Mutating a minibinder against the ADP-ribose pyrophosphatase YjhB

A valine on a loop of the target offers a hydrophobic foothold amid polar and charged neighbors. That target is YjhB, a NUDIX-family ADP-ribose pyrophosphatase from Actinomycetes, and its partner is a 69-residue minibinder. All structures and outcomes here are computed rather than measured, with each effect judged by comparing predicted interfaces.

Target sequence: MPDADERFARARLAAGALFVRGNRILLVHKTYGNGWDIPGGYVEPGESPAEACRREVNEELGIDLPPQRLLVHDWAPNPGEGDKILYVFHCGELAARETEIVLQADELDMWRWVPVDDLDEYVVARLARRLRNAYATHASSGTRYLERGEAAP

Starting binder: SLMKGVKGLDRIITREEAIKRMEDFAKKMEVEEADLKVLIRLFFERFPNTFTLRDLLKNLDHFARDYGR

The valine is target V124, which the starting binder meets with helix 2, helix 3 and its C-terminal tail. Each trial mutates the baseline, meaning the best binder so far, and is compared with it.

Trial 1. V38I enlarges a helix 2 residue resting on target V124, and N59M replaces a helix 3 residue with no steady target contact. The pair is predicted to be deleterious. The variant cannot be placed reliably on the target, so contacts offer no explanation, and neither mutation can be blamed alone.

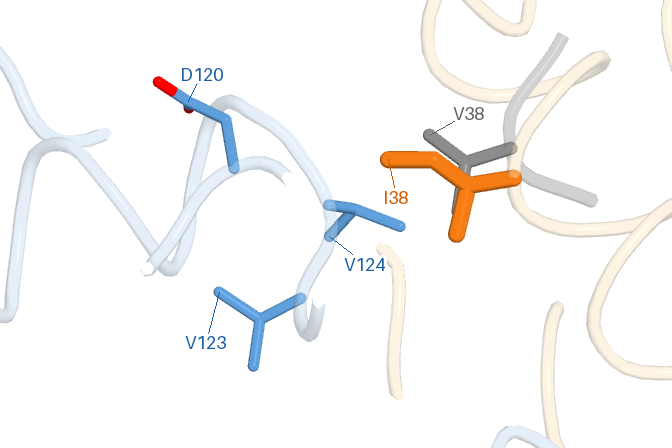
V38I near target D120, V123 and V124, with the old side chain gray, the new one orange and target residues blue. Each close-up shows one of several predicted models, with close polar atoms joined by dashes; a bond that most other predictions lack is treated as absent in the text.

Trial 2. E30D shortens a loop residue lying against target P79, while Y67M removes a tail ring that touches target V124 and R126. Predicted binding is weaker, and no dependable pose emerges. Lost reach or lost aromatic surface could be responsible. The starting design remains the baseline.

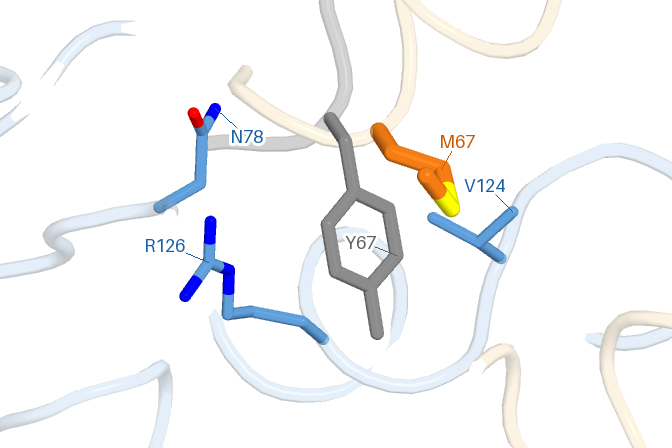
Y67M beside target N78, V124 and R126.

Trial 3. V38I, at the contact with target V124, is now paired with L42E, at a helix 2 leucine that only grazes target N34. The modelled interface improves, and both mutations are carried forward. Binder I38 covers target V123 as well as V124, while binder E42 hydrogen-bonds to target H29 and lies against N34 and G35. Binder R41 also gains a bond to the backbone of target E121. Glutamate probably suits this polar patch better than leucine, though its share of the gain is not isolated.

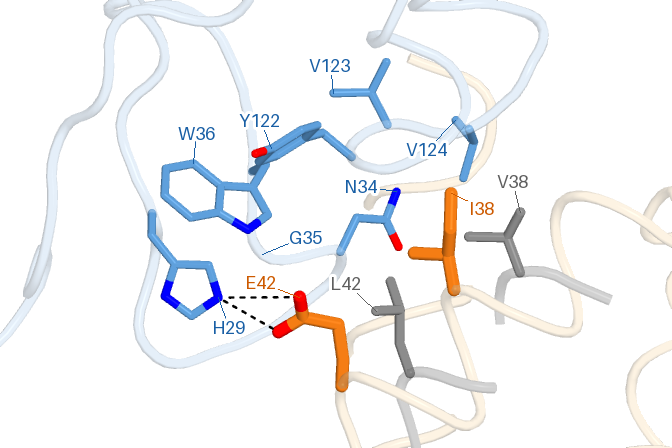
L42E and V38I with target H29, N34, G35, V123 and V124.

Trial 4. D35P and R46L both alter helix 2. The aspartate touches target V124 and hydrogen-bonds to the backbone of A125; the arginine bonds to the backbone of target T31 and leans on Y32. Together the mutations are predicted to destabilize the complex severely, leaving its arrangement uncertain. Neither new side chain can form hydrogen bonds, a plausible cause.

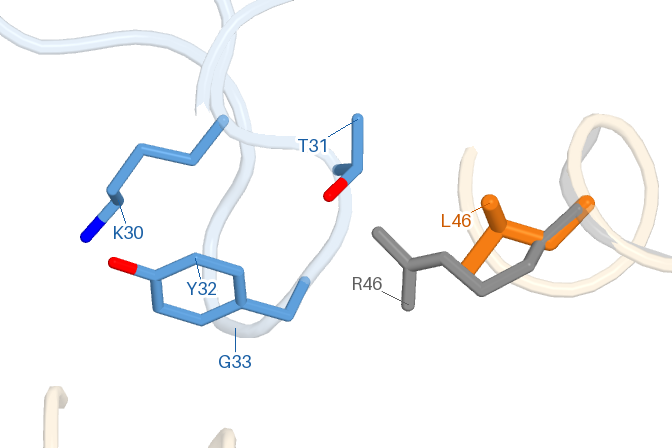
R46L, laid onto the baseline pose, near target T31, Y32 and G33.

Trial 5. E42N shortens the partner of target H29, Y67S removes a ring from target V124, and R69Y replaces the terminal arginine, which forms a salt bridge with target D37. The combination is computed to be unfavorable. The binder shifts, with its N42 and S67 bonding to target N34 and its Y69 lying on target V124 and R126. These contacts apparently fail to repay the lost bonds to target H29 and D37.

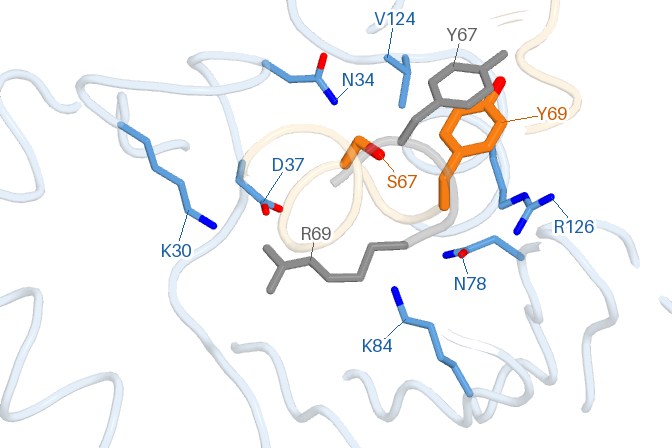
R69Y and Y67S among target N34, D37, N78, V124 and R126.

Trial 6. R41Q changes a helix 2 arginine that hydrogen-bonds to the backbone of target E121 and Y122, and Y67E puts an acid in place of the ring on target V124. The modelled interface deteriorates. Neither new residue holds a steady contact, and binder D66 ends up near the like-charged target D37. Lost contacts and repulsion may both contribute.

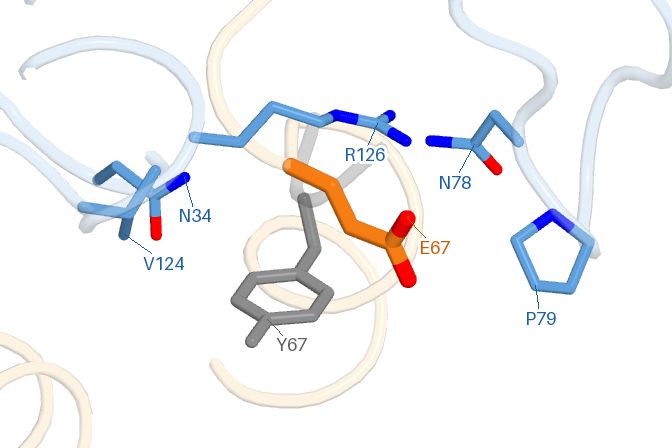
Y67E with target N34, N78, V124 and R126.

Trial 7. E32R reverses the charge of a loop residue paired with target R129. Alongside it, D35E lengthens the acid bonded to the backbone of target A125, and E42V replaces the partner of target H29. The set is predicted to be strongly deleterious. No trustworthy pose results, but an arginine facing target R129 would be expected to repel it, and a valine side chain cannot hydrogen-bond to histidine.

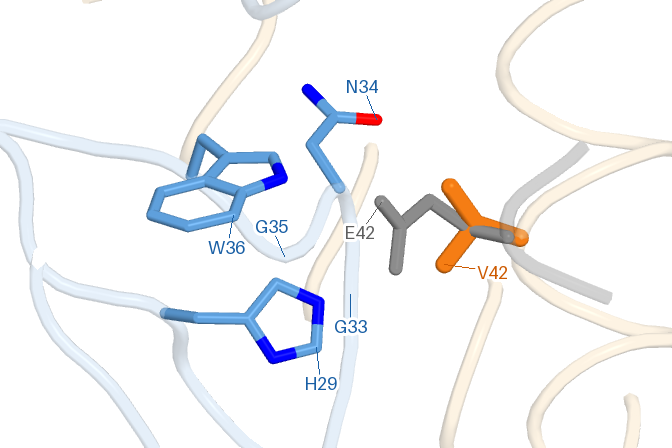
E42V near target H29, N34 and G35.

Trial 8. E32G, I38N and E42H change the residues that meet target R129, the V123 and V124 pair, and H29, respectively. Predicted binding is much weaker, with the binder's placement unresolved. Glycine cannot keep the salt bridge, and asparagine is probably a poor match for valines, but the separate costs are unknown.

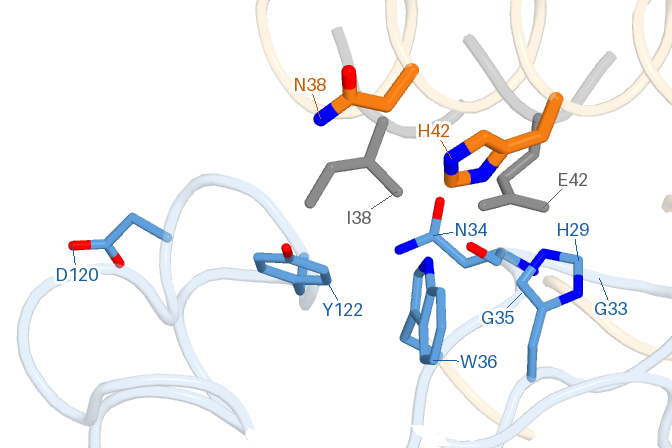
E42H and I38N with target H29, N34, W36 and Y122.

Trial 9. E33P alters a helix 2 residue without a steady contact, H62N a helix 3 residue that brushes target G33, and G68S a tail glycine whose backbone bonds to target R126. The trio is predicted to stabilize the complex and joins the baseline. Binder S68 hydrogen-bonds to target D37 and, through its backbone, to target R130. The tail rearranges, with binder Y67 leaving target V124 for a pocket around target G40. Binder P33 and N62 make little or no contact, so serine is the most visible candidate, although proline might help by stiffening the start of the helix.

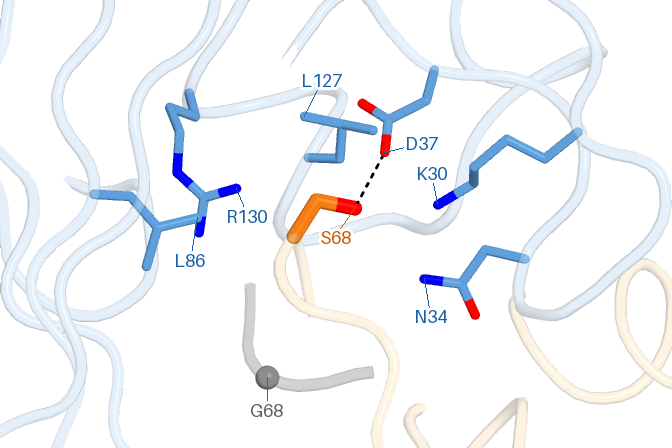
G68S near target N34, D37, L127 and R130, with the old binder laid onto the new pose.

Trial 10. E45D and R46K preserve charge while shortening helix 2 side chains. The glutamate just reaches target H29, whereas the arginine hydrogen-bonds along the backbone of target T31, Y32 and G33. The result is computed to be highly unfavorable. The pose shifts, binder D45 holds no contact, and binder K46 merely skims target T31. Lysine probably cannot reproduce the spread of hydrogen bonds offered by arginine's flat guanidinium group.

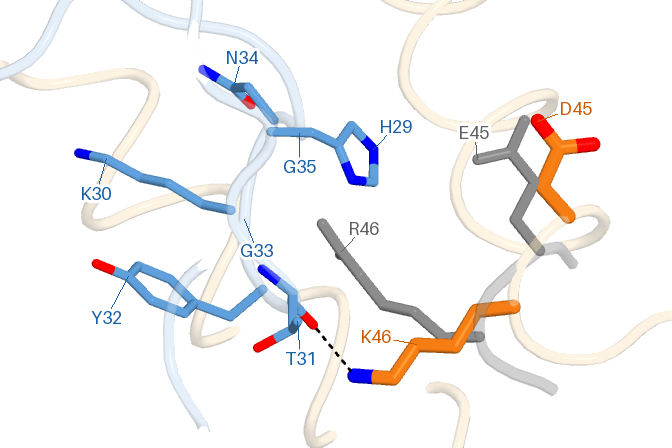
R46K and E45D beside target H29, T31, Y32 and G33.

Trial 11. I38Y, made alone, puts an aromatic ring where isoleucine sits against target V123 and V124. The modelled interface deteriorates sharply, and no reliable pose is found. Since both valine and isoleucine fit here, tyrosine is likely too bulky for the space.

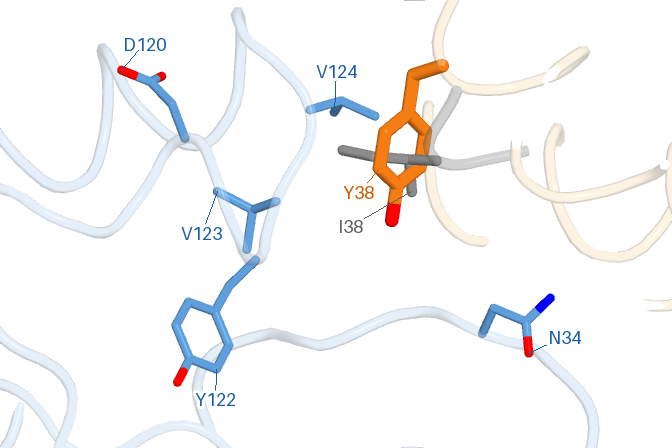
I38Y with target Y122, V123 and V124.

Trial 12. E32Q neutralizes the partner of target R129, and R46M replaces the arginine on the backbone of target T31 to G33. Y67L swaps out the tyrosine now nestled against target A14, G40, G41 and Y42. These mutations are predicted to destabilize the complex greatly. The new contacts cannot be read with confidence, but each mutation removes a charge or hydrogen-bonding group used in the baseline, which may explain the loss.

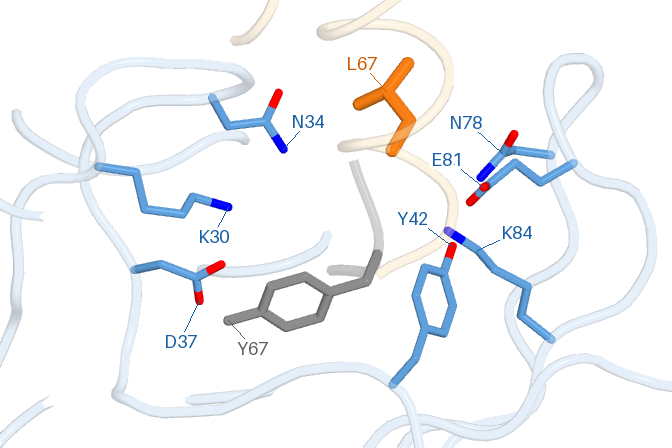
Y67L, superimposed on the baseline pose, near target D37, Y42 and K84.

Trial 13. R69N shortens and neutralizes the terminal residue, which in this baseline rests against target N78. The mutation is predicted to be neutral and is not kept. Binder N69 hydrogen-bonds to target K84 and, by its backbone, to target R130, while binder F63 loses touch with target V124. Gains and losses seem to cancel, suggesting that the positive charge is dispensable here.

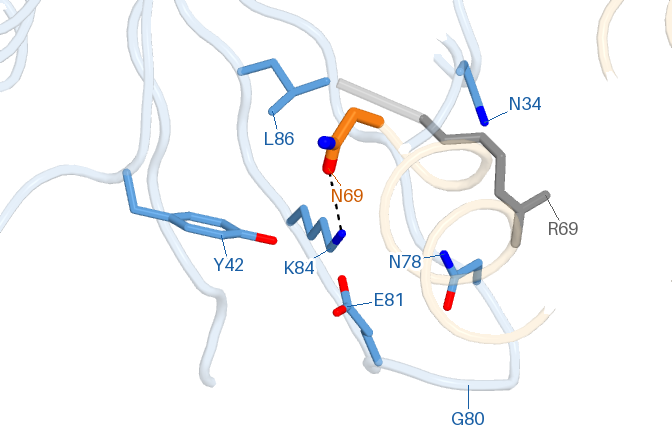
R69N among target N78, E81 and K84.

Trial 14. R41M exchanges the arginine bonded to the backbone of target E121 and Y122 for a long nonpolar residue. Predicted binding weakens. Binder M41 finds no lasting partner on the target. Because this mutation stands alone, it suggests that length is not enough and that arginine's polar tip is what matters.

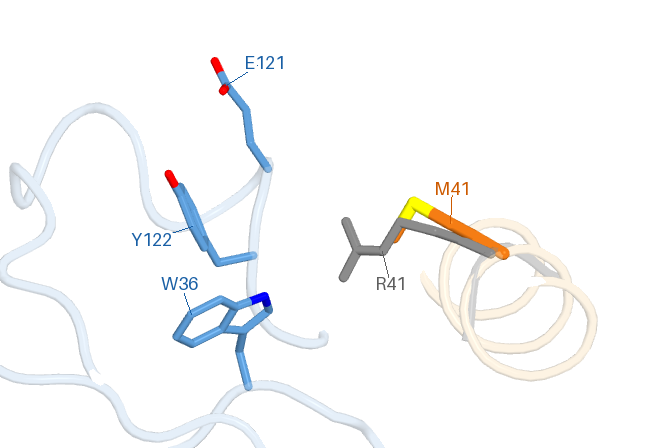
R41M beside target W36, E121 and Y122.

Trial 15. R69W places a large aromatic group at the terminus, where arginine touches target N78. This mutation is predicted to be beneficial and enters the baseline. Binder W69 lies against target N78 and V124, and its backbone bonds to target N78 and R126. The indole probably helps by covering hydrophobic surface. Tyrosine also reaches that valine in trial 5, but in another background and with other mutations that may mask any benefit.

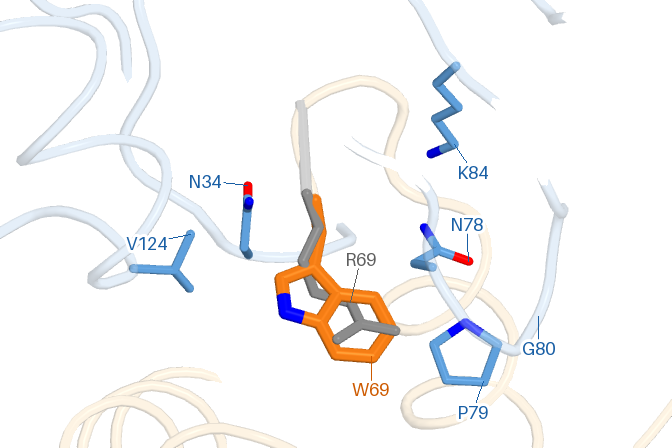
R69W with target N78, P79 and V124.

Trial 16. K4E reverses a charge in the N-terminal loop, and N59M returns in helix 3; neither original residue has a steady target contact. Predicted binding is essentially unchanged, so the baseline stays. Binder M59 reaches target G33, but binder R41 and R46 lose some bonds to the target backbone, perhaps offsetting the added packing.

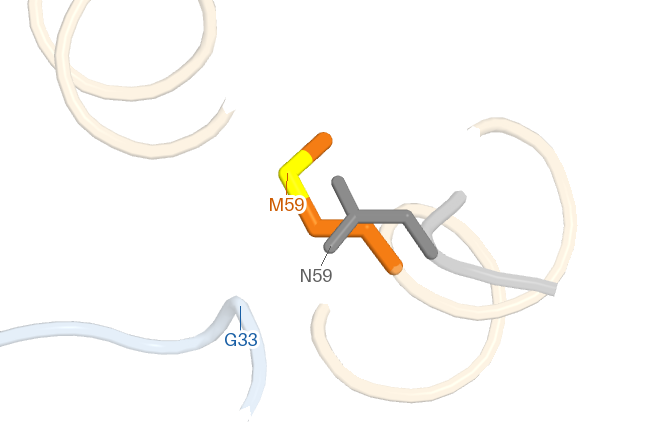
N59M next to target G33.

Trial 17. E42F replaces the glutamate bonded to target H29, R46K the arginine along target T31 to G33, and W69R the tryptophan on target N78 and V124. The combination is computed to be very unfavorable. Binder F42 touches only target N34, binder K46 bonds only to target T31, and binder R69 keeps just a backbone bond to target R126. Undoing trial 15 probably explains part of the decline, with lost helix 2 hydrogen bonds adding to it.

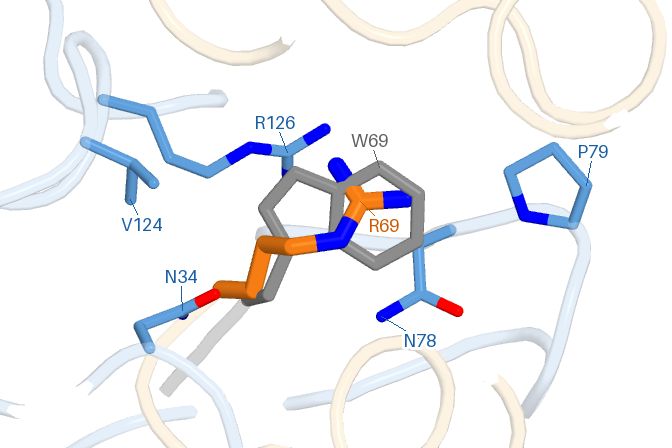
W69R near target N78, V124 and R126.

The best design overall is the baseline set in trial 15, carrying E33P, V38I, L42E, H62N, G68S and R69W. Its interface is modelled with confidence, and its predicted binding is far stronger than that of the starting binder.

Final binder: SLMKGVKGLDRIITREEAIKRMEDFAKKMEVEPADLKILIREFFERFPNTFTLRDLLKNLDNFARDYSW

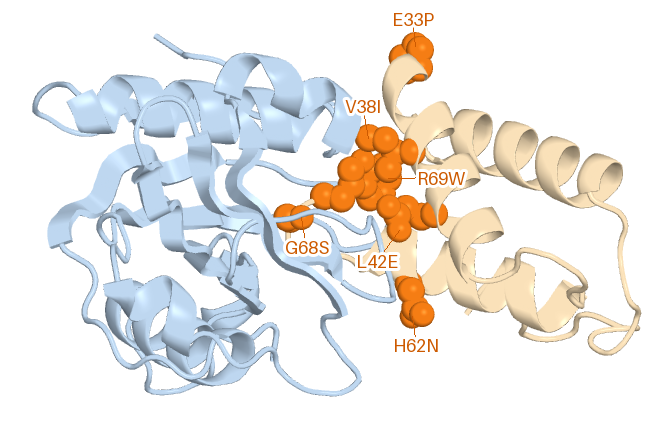
The whole final complex, with the target pale blue, the binder pale orange and side chains that differ from the start as orange spheres.

Against this target, the predictions favor a helix 2 that combines compact hydrophobic packing with hydrogen bonds. Binder position 38 suits a branched aliphatic residue such as isoleucine against target V123 and V124, and position 42 suits a glutamate that reaches target H29. Arginines at binder positions 41 and 46 engage exposed target backbone. Binder E32 and D35, facing target R129 and A125, appear worth keeping, though they are only ever mutated alongside other residues.

In the binder's tail, the predictions favor tyrosine at 67 for the pocket around target G40, serine at 68 for target D37, and tryptophan at 69 for target N78 and V124. The clearest things to avoid, each tested alone, are tyrosine at binder position 38 and methionine at 41. Combined mutations also argue against giving up binder E42 or Y67, and against replacing binder R46, even with a lysine that keeps its charge.